# Editing a nanobody against biphenyl 2,3-dioxygenase

The target is biphenyl 2,3-dioxygenase from Chloroflexota.

Target sequence: MSNERVASASDIPVGEVRVVECGGRSLAVSNVDGELYAIDNRCTHDDGPLGEGKLRNGRVICPRHGAAFDAKTGRVLSLPAVRNVQAFRVTVDGDDVFIDCEAAS

Starting nanobody, numbered sequentially along the chain: QVQLQESGGGLVQAGGSLRLSCAASGTTLRIIYMGWYRQAPGKEREFVAAILDDGDTDYADSVKGRFTISRDNAKNTVYLQMNSLKPEDTAVYYCAVLLGPPGEDYALAYWGQGTQVTVSS

Structure prediction before any mutation:
Amino acid sequence: MSNERVASASDIPVGEVRVVECGGRSLAVSNVDGELYAIDNRCTHDDGPLGEGKLRNGRVICPRHGAAFDAKTGRVLSLPAVRNVQAFRVTVDGDDVFIDCEAAS
Amino acid sequence: QVQLQESGGGLVQAGGSLRLSCAASGTTLRIIYMGWYRQAPGKEREFVAAILDDGDTDYADSVKGRFTISRDNAKNTVYLQMNSLKPEDTAVYYCAVLLGPPGEDYALAYWGQGTQVTVSS
């Protein structure tokens, strides 16, 4: 229900992805061309930590076996994964990043 | 029903080239991912190269600079140009695709039957 402050926006530079904690779950937060997006941190192929991977061309790439997901929507884009990850709404107020960890975006 | 038609494998001497093709048919769904994997005897299947429907590509480190993936979206066909082939490239090469049904939380994966590439020294 609540927007939780999870990070400083300045800690998530353009073109990068970071792990944040929100409501007891791990999320991967990406800075795509100056806009922040959040998806579940758990890769649907192997539970790999997506926020420890890479962000390339709007895609989060799992560090284990390279499954790619749309950073904005969580949609699966490559093998070996075949299922989407959940996306979450992000709100930025100044340098404060808020996420509604109970709602999909 | 979806069918993958692979071609272009064969026997080639080290330093030579081959071009693999894989045509997908039997679907009107968006093909969001087309790629190649390979499996040598006694080894696990490994990623080789992939291309997304926006043209973005990815390669295994072992093939970067030697292999080029491309796709023809009008023909639903993916190609793998393999140059400067080494004996270590000997494997069965598998085409793989992902289809994206609209409104679903999954993609549909299909695999080819494989084509043999043998690189002799």

All structures and effects on binding described here are computed predictions, not laboratory measurements.

## CDR1 and CDR2

What does Y33H, a smaller ring in CDR1, do to the starting design?

Result: Predicted affinity falls. His33 rests against the target's Ser78 and Leu79 as Tyr33 did, while the binder's Asp105 stops packing against target Asn84. The smaller, more polar ring may cover this patch less well.

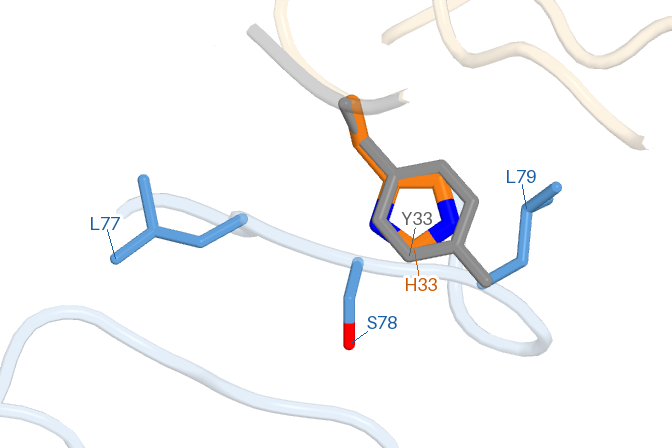
Y33H beside target Leu77, Ser78 and Leu79, with the old side chain gray, the new one orange and target residues blue. Each close-up shows one of several predicted models, with close polar atoms joined by dashes; a bond that most other predictions lack is treated as absent in the text.

How does Y33R, a positive charge at the same position, fare?

Result: The mutant comes out far behind in the prediction. It has no reliable pose, so its contacts are unknown. Arginine plausibly makes a poor substitute for a ring lying against the target's nonpolar Leu79.

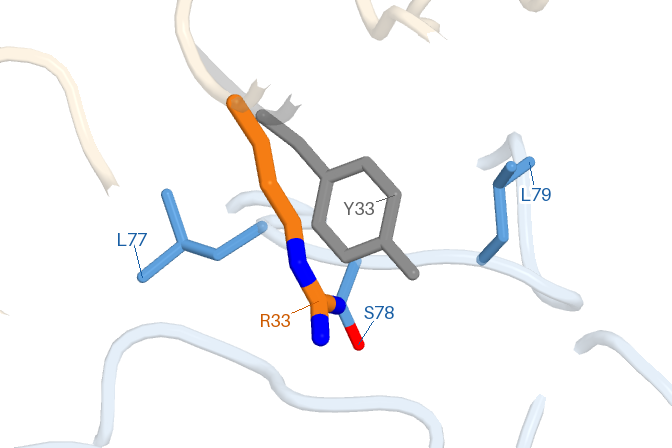
Y33R with target Leu77, Ser78 and Leu79.

What happens when D56G removes an acidic side chain from CDR2?

Result: Predicted affinity falls. Asp56 formed a salt bridge with target Arg59 and a hydrogen bond to target Asn57, whereas glycine only grazes Arg59. A new contact between binder Leu52 and target Leu77 apparently cannot compensate.

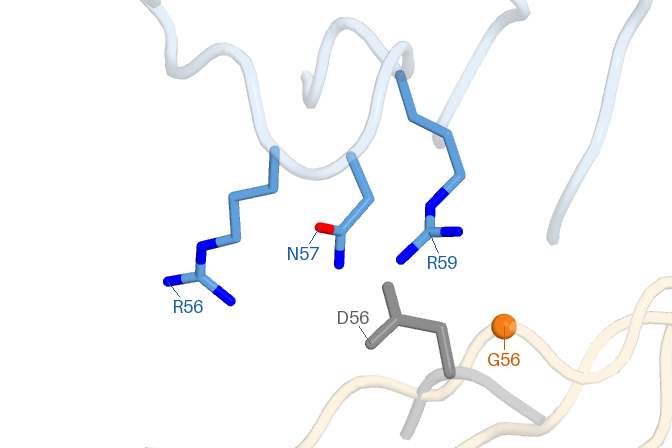
D56G near target Arg56, Asn57 and Arg59.

What follows from Y33W, a larger ring in CDR1?

Result: Predicted affinity rises, and this mutant becomes the current lead. Trp33 keeps the contacts with target Ser78 and Leu79 and adds Leu77, which binder Ile32 and Leu52 now also meet. Binder Glu104 gains a backbone hydrogen bond to target Arg75. Broader nonpolar packing seems to outweigh two losses: binder Tyr37 against target Leu79, and binder Asp58's salt bridge with target Arg56.

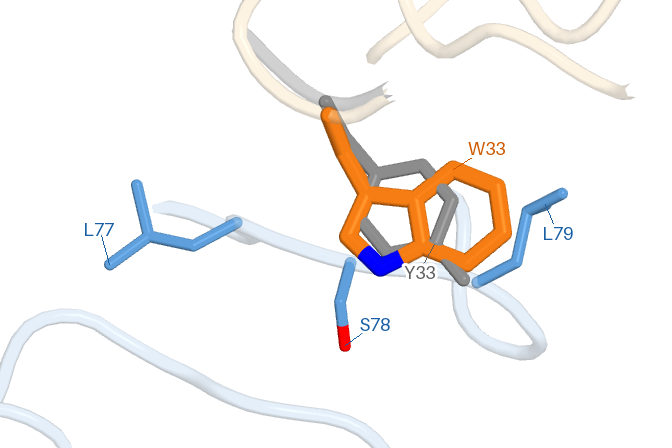
Y33W with target Leu77, Ser78 and Leu79.

## The base of CDR3

With Trp33 carried forward, what does the small, polar substitution L98S do?

Result: Predicted affinity falls sharply. Leu98 lay against target Ser78 and Leu79, and the mutant cannot be placed with confidence. Serine probably offers too little nonpolar surface for this spot.

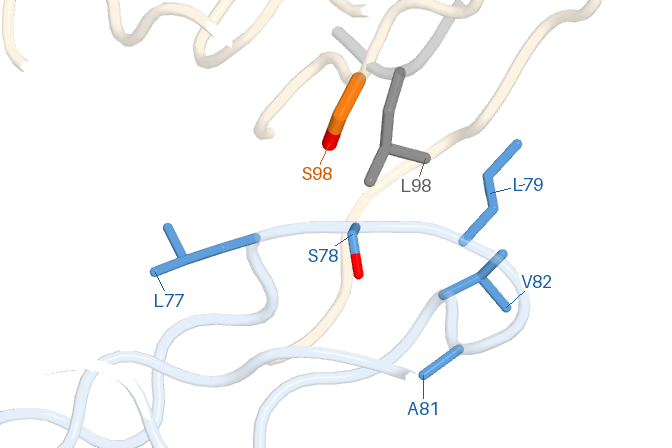
L98S with target Leu77, Ser78, Leu79, Ala81 and Val82.

How does A96T, a modest enlargement nearby, compare with the current lead?

Result: It comes out behind in the prediction. Thr96 presses against target Leu79, which alanine only brushed. However, binder Ile32, Asp56 and Glu104 lose their links to target Leu77, Arg56 and Arg75, respectively, suggesting that the added bulk disturbs the wider fit.

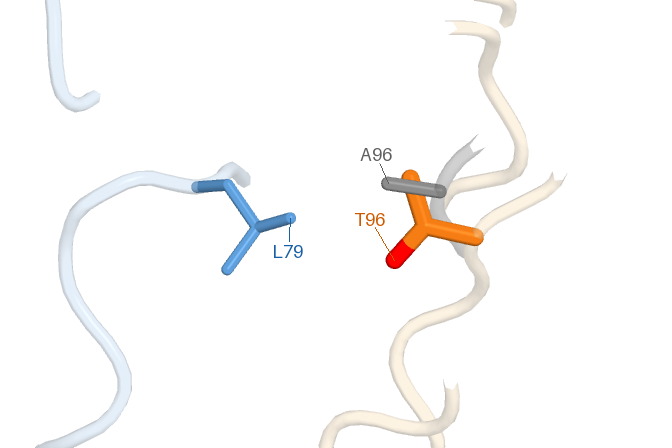
A96T beside target Leu79.

## The CDR3 loop and its stem

What is the effect of Y106F, which removes a hydroxyl group?

Result: Predicted affinity is about unchanged, and the edit is not kept. Tyr106 leaned on target Arg83, while phenylalanine only skims it and the target's Val76, Val82 and Asn84. The hydroxyl appears dispensable here.

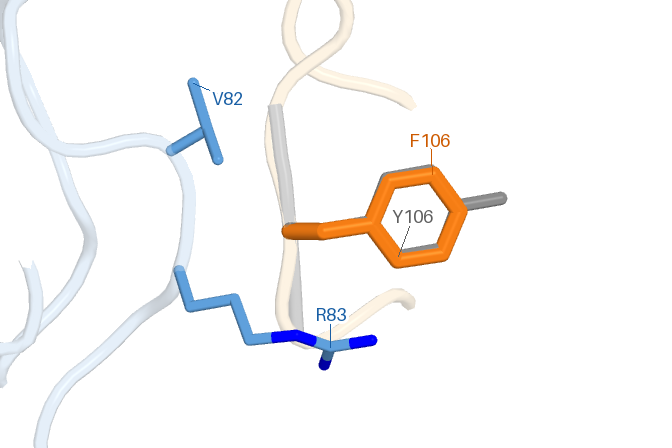
Y106F with target Val82 and Arg83.

How does the loop respond to P101S?

Result: The mutant comes out level in the prediction, so the current lead stands. Ser101 has no steady target contact. The backbone hydrogen bonds from binder Pro101 and Glu104 to target Arg75 disappear, as does binder Asp105's packing against target Asn84, at little apparent cost.

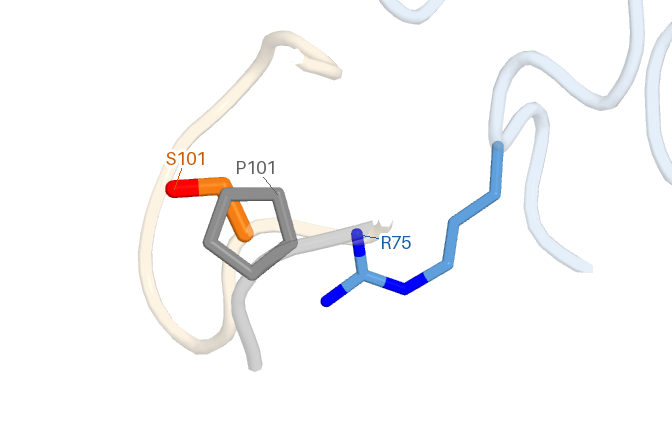
P101S near target Arg75.

What if both positions change, in P101Y+Y106R?

Result: Predicted affinity falls. Tyr101 retains the backbone bond to target Arg75. Arg106 still lies against target Arg83, but brings like charges together. Binder Leu52, Glu104 and Asp105 also lose contacts with target Leu77, Arg75 and Asn84, respectively. Repulsion is a plausible cause, though neither edit is tested alone.

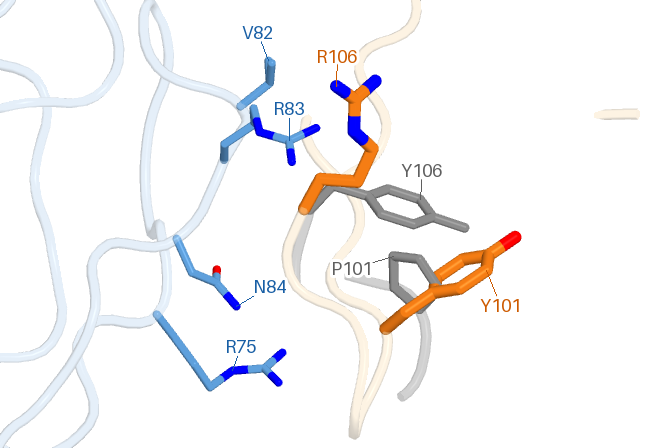
P101Y+Y106R with target Arg75, Val82, Arg83 and Asn84.

How does L98I+A107D, a reshaped side chain plus an added acid, fare?

Result: It comes out far behind in the prediction. Leu98 contacted target Ser78 and Leu79, and Ala107 paired backbone to backbone with target Val82. The mutant has no dependable pose. Altered branching, a charge near valine, or both could be responsible.

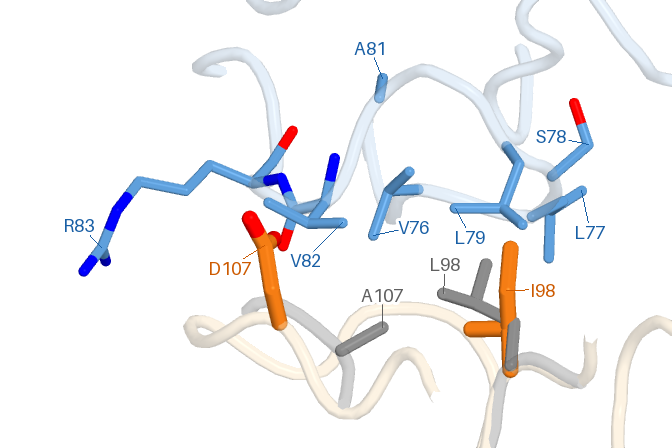
L98I+A107D laid onto the earlier design's pose, with target residues including Ser78, Leu79 and Val82.

What does trimming the loop's aspartate with D105G do?

Result: Predicted affinity falls steeply. Glycine keeps the backbone hydrogen bond with target Asn84 but loses the packing there and the salt bridge with target Arg83. Binder Glu104's bond to target Arg75 also goes. Removing a charge pair while loosening the loop may account for the drop.

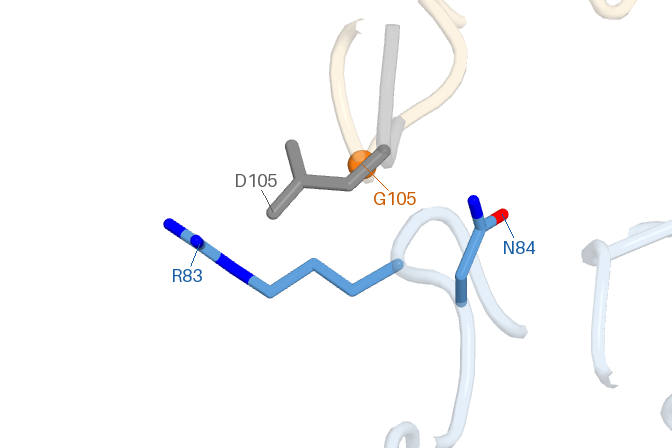
D105G beside target Arg83 and Asn84.

Where does L98D+Y106Q, two polar replacements, stand against the current lead?

Result: The prediction puts it far behind. The old residues met target Ser78 and Leu79, and Arg83, respectively; the new ones cannot be reliably located. Burying an acid against Leu79 would probably be costly, but Gln106 may contribute too.

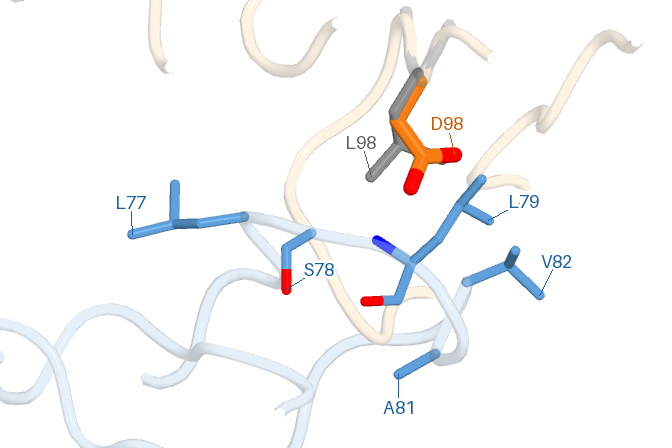
L98D laid onto the earlier design's pose, with target Leu77, Ser78, Leu79, Ala81 and Val82.

What happens with P101G?

Result: Predicted affinity falls. As with serine, binder positions 101 and 104 lose their bonds to target Arg75, and binder Asp105 its packing against target Asn84. Contacts therefore do not explain why the two mutants differ; glycine's greater flexibility might.

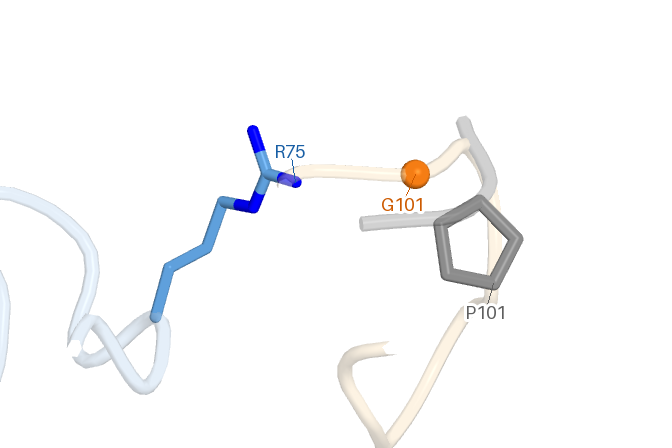
P101G near target Arg75.

How does the stem take the added nonpolar bulk of A96L+L98F?

Result: This mutant comes out far behind in the prediction. Both original residues faced target Leu79, and no trustworthy pose emerges once they are enlarged. Crowding is a reasonable inference, although it cannot be assigned to either edit.

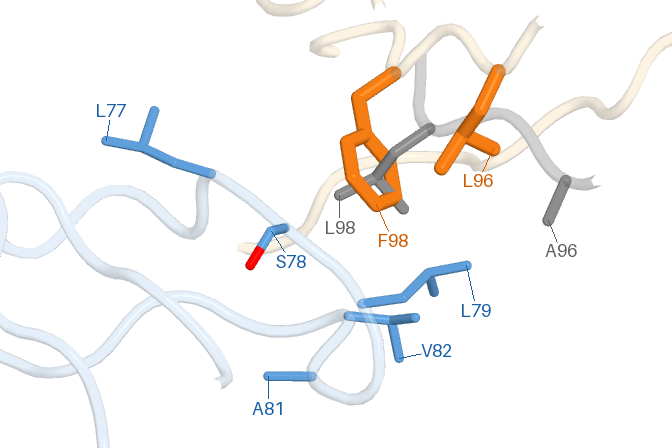
A96L+L98F with target Leu77, Ser78, Leu79, Ala81 and Val82.

What comes of G100D+D105P, which adds one acid and removes another?

Result: Predicted affinity rises, and both edits join the current lead. Asp100 forms a salt bridge with target Arg75, which glycine scarcely reached, and binder Tyr106 gains a backbone hydrogen bond to that arginine. Pro105 keeps the backbone bond with target Asn84 but gives up the packing there and the Arg83 salt bridge. Binder Leu52 and Asp56 lose their links to target Leu77 and Arg56, respectively. The new charge pair and a stiffer loop may both help, but their shares are unknown.

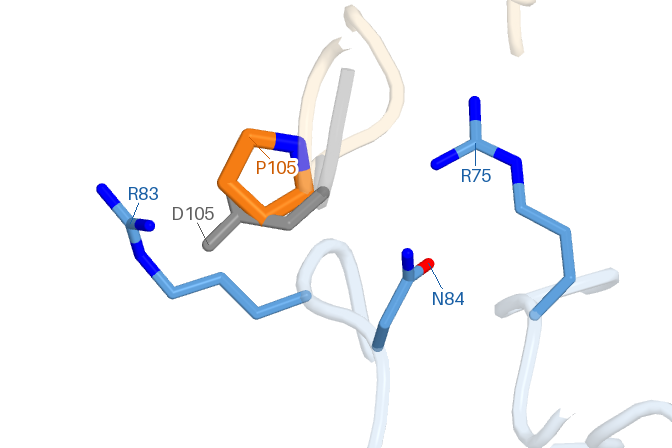
D105P with target Arg75, Arg83 and Asn84.

Starting from this lead, what does P105I+Y106L do?

Result: There is a large fall in predicted affinity. Ile105 retains the backbone bond with target Asn84, and Leu106 still meets target Arg83. Target Arg75 loses its hydrogen bond with the binder's backbone at 106 but gains one at Pro101. These small shifts do not explain so large a drop.

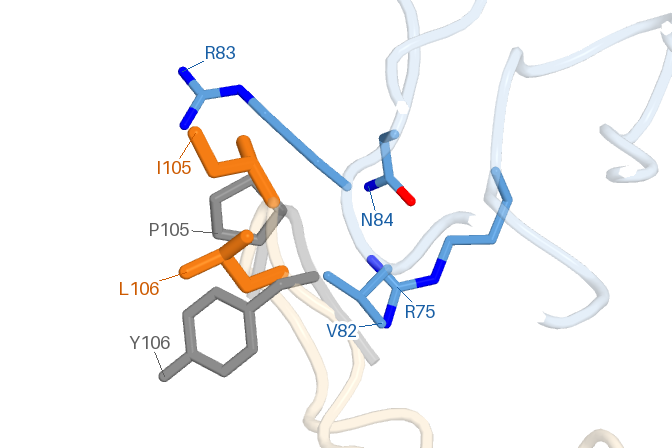
P105I+Y106L with target Arg75, Val82, Arg83 and Asn84.

## CDR2 and the flank near target Val82

How does L52Y, an aromatic ring in CDR2, fare?

Result: It comes out ahead in the prediction and becomes the current lead. Leu52 packed only against target Arg59, whereas tyrosine also reaches the target's Ala68, Leu77 and Ser78. Binder Asp56 regains its salt bridge with target Arg56. The ring appears to fill space between the target's strands and its loop.

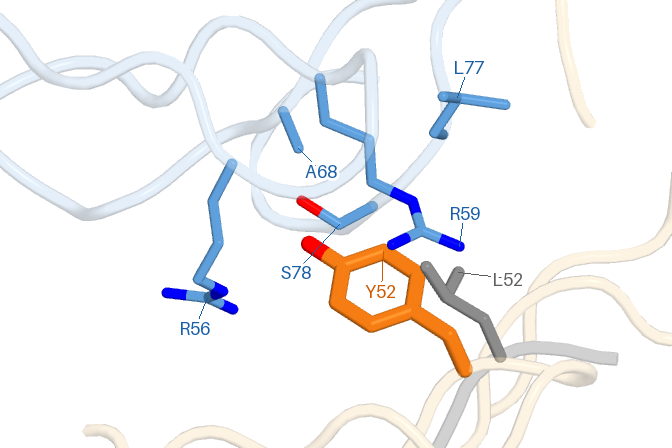
L52Y with target Arg56, Arg59, Ala68, Leu77 and Ser78.

What is the effect of D58N+A109P, which neutralizes a CDR2 acid and adds a CDR3 proline?

Result: Predicted affinity holds about steady, and neither edit is kept. Asn58 lacks the salt bridge that Asp58 makes with target Arg56 in the current lead. Pro109 settles against target Val82, which alanine only brushed. The effects may cancel, or both may be small.

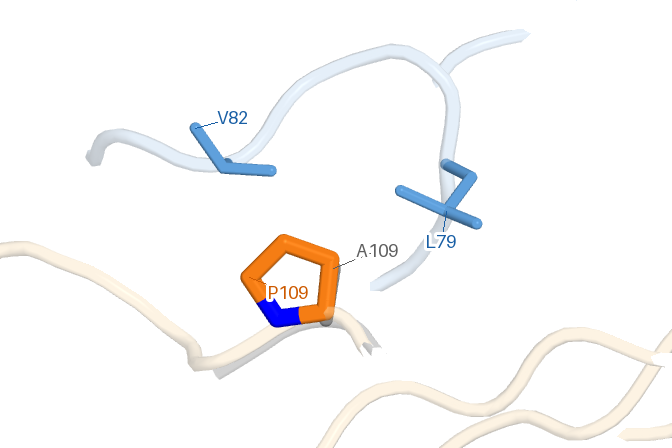
A109P beside target Leu79 and Val82.

## The whole interface

The best design carries Y33W+L52Y+G100D+D105P. It comes out far ahead of the starting nanobody in the prediction, with a confidently modelled interface.

Final sequence: QVQLQESGGGLVQAGGSLRLSCAASGTTLRIIWMGWYRQAPGKEREFVAAIYDDGDTDYADSVKGRFTISRDNAKNTVYLQMNSLKPEDTAVYYCAVLLDPPGEPYALAYWGQGTQVTVSS

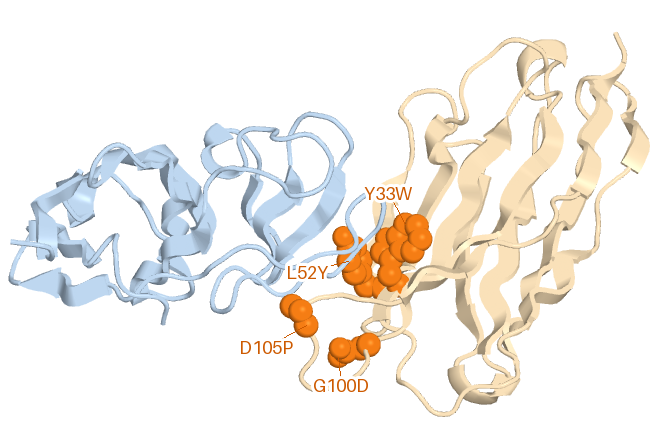
The final complex, with the target pale blue, the binder pale orange and side chains that differ from the start as orange spheres.

The predictions favor large aromatic side chains over the target's Leu77 to Leu79 stretch, with tryptophan at binder position 33 and tyrosine at 52. Binder Ile32, Leu98 and Trp111 complete this patch. Every mutant that replaces Leu98 falls far behind, although only serine is tested alone.

Around the patch, the predictions favor acids facing the target's arginines: binder Asp54 and Asp56 at Arg59, Asp56 and Asp58 at Arg56, and Asp100 at Arg75. Binder Pro105 and Ala107 pair through their backbones with target Asn84 and Val82, with the proline supported only in combination with Asp100. Tyrosine and phenylalanine fare alike at binder position 106 where they are compared.

In the binder, the predictions disfavor histidine or arginine at 33, extra bulk at 96, replacement of Leu98, and glycine at 56, 101 or 105. On the weaker evidence of paired edits, they also disfavor a nonaromatic residue at 106, including a positive charge beside target Arg83.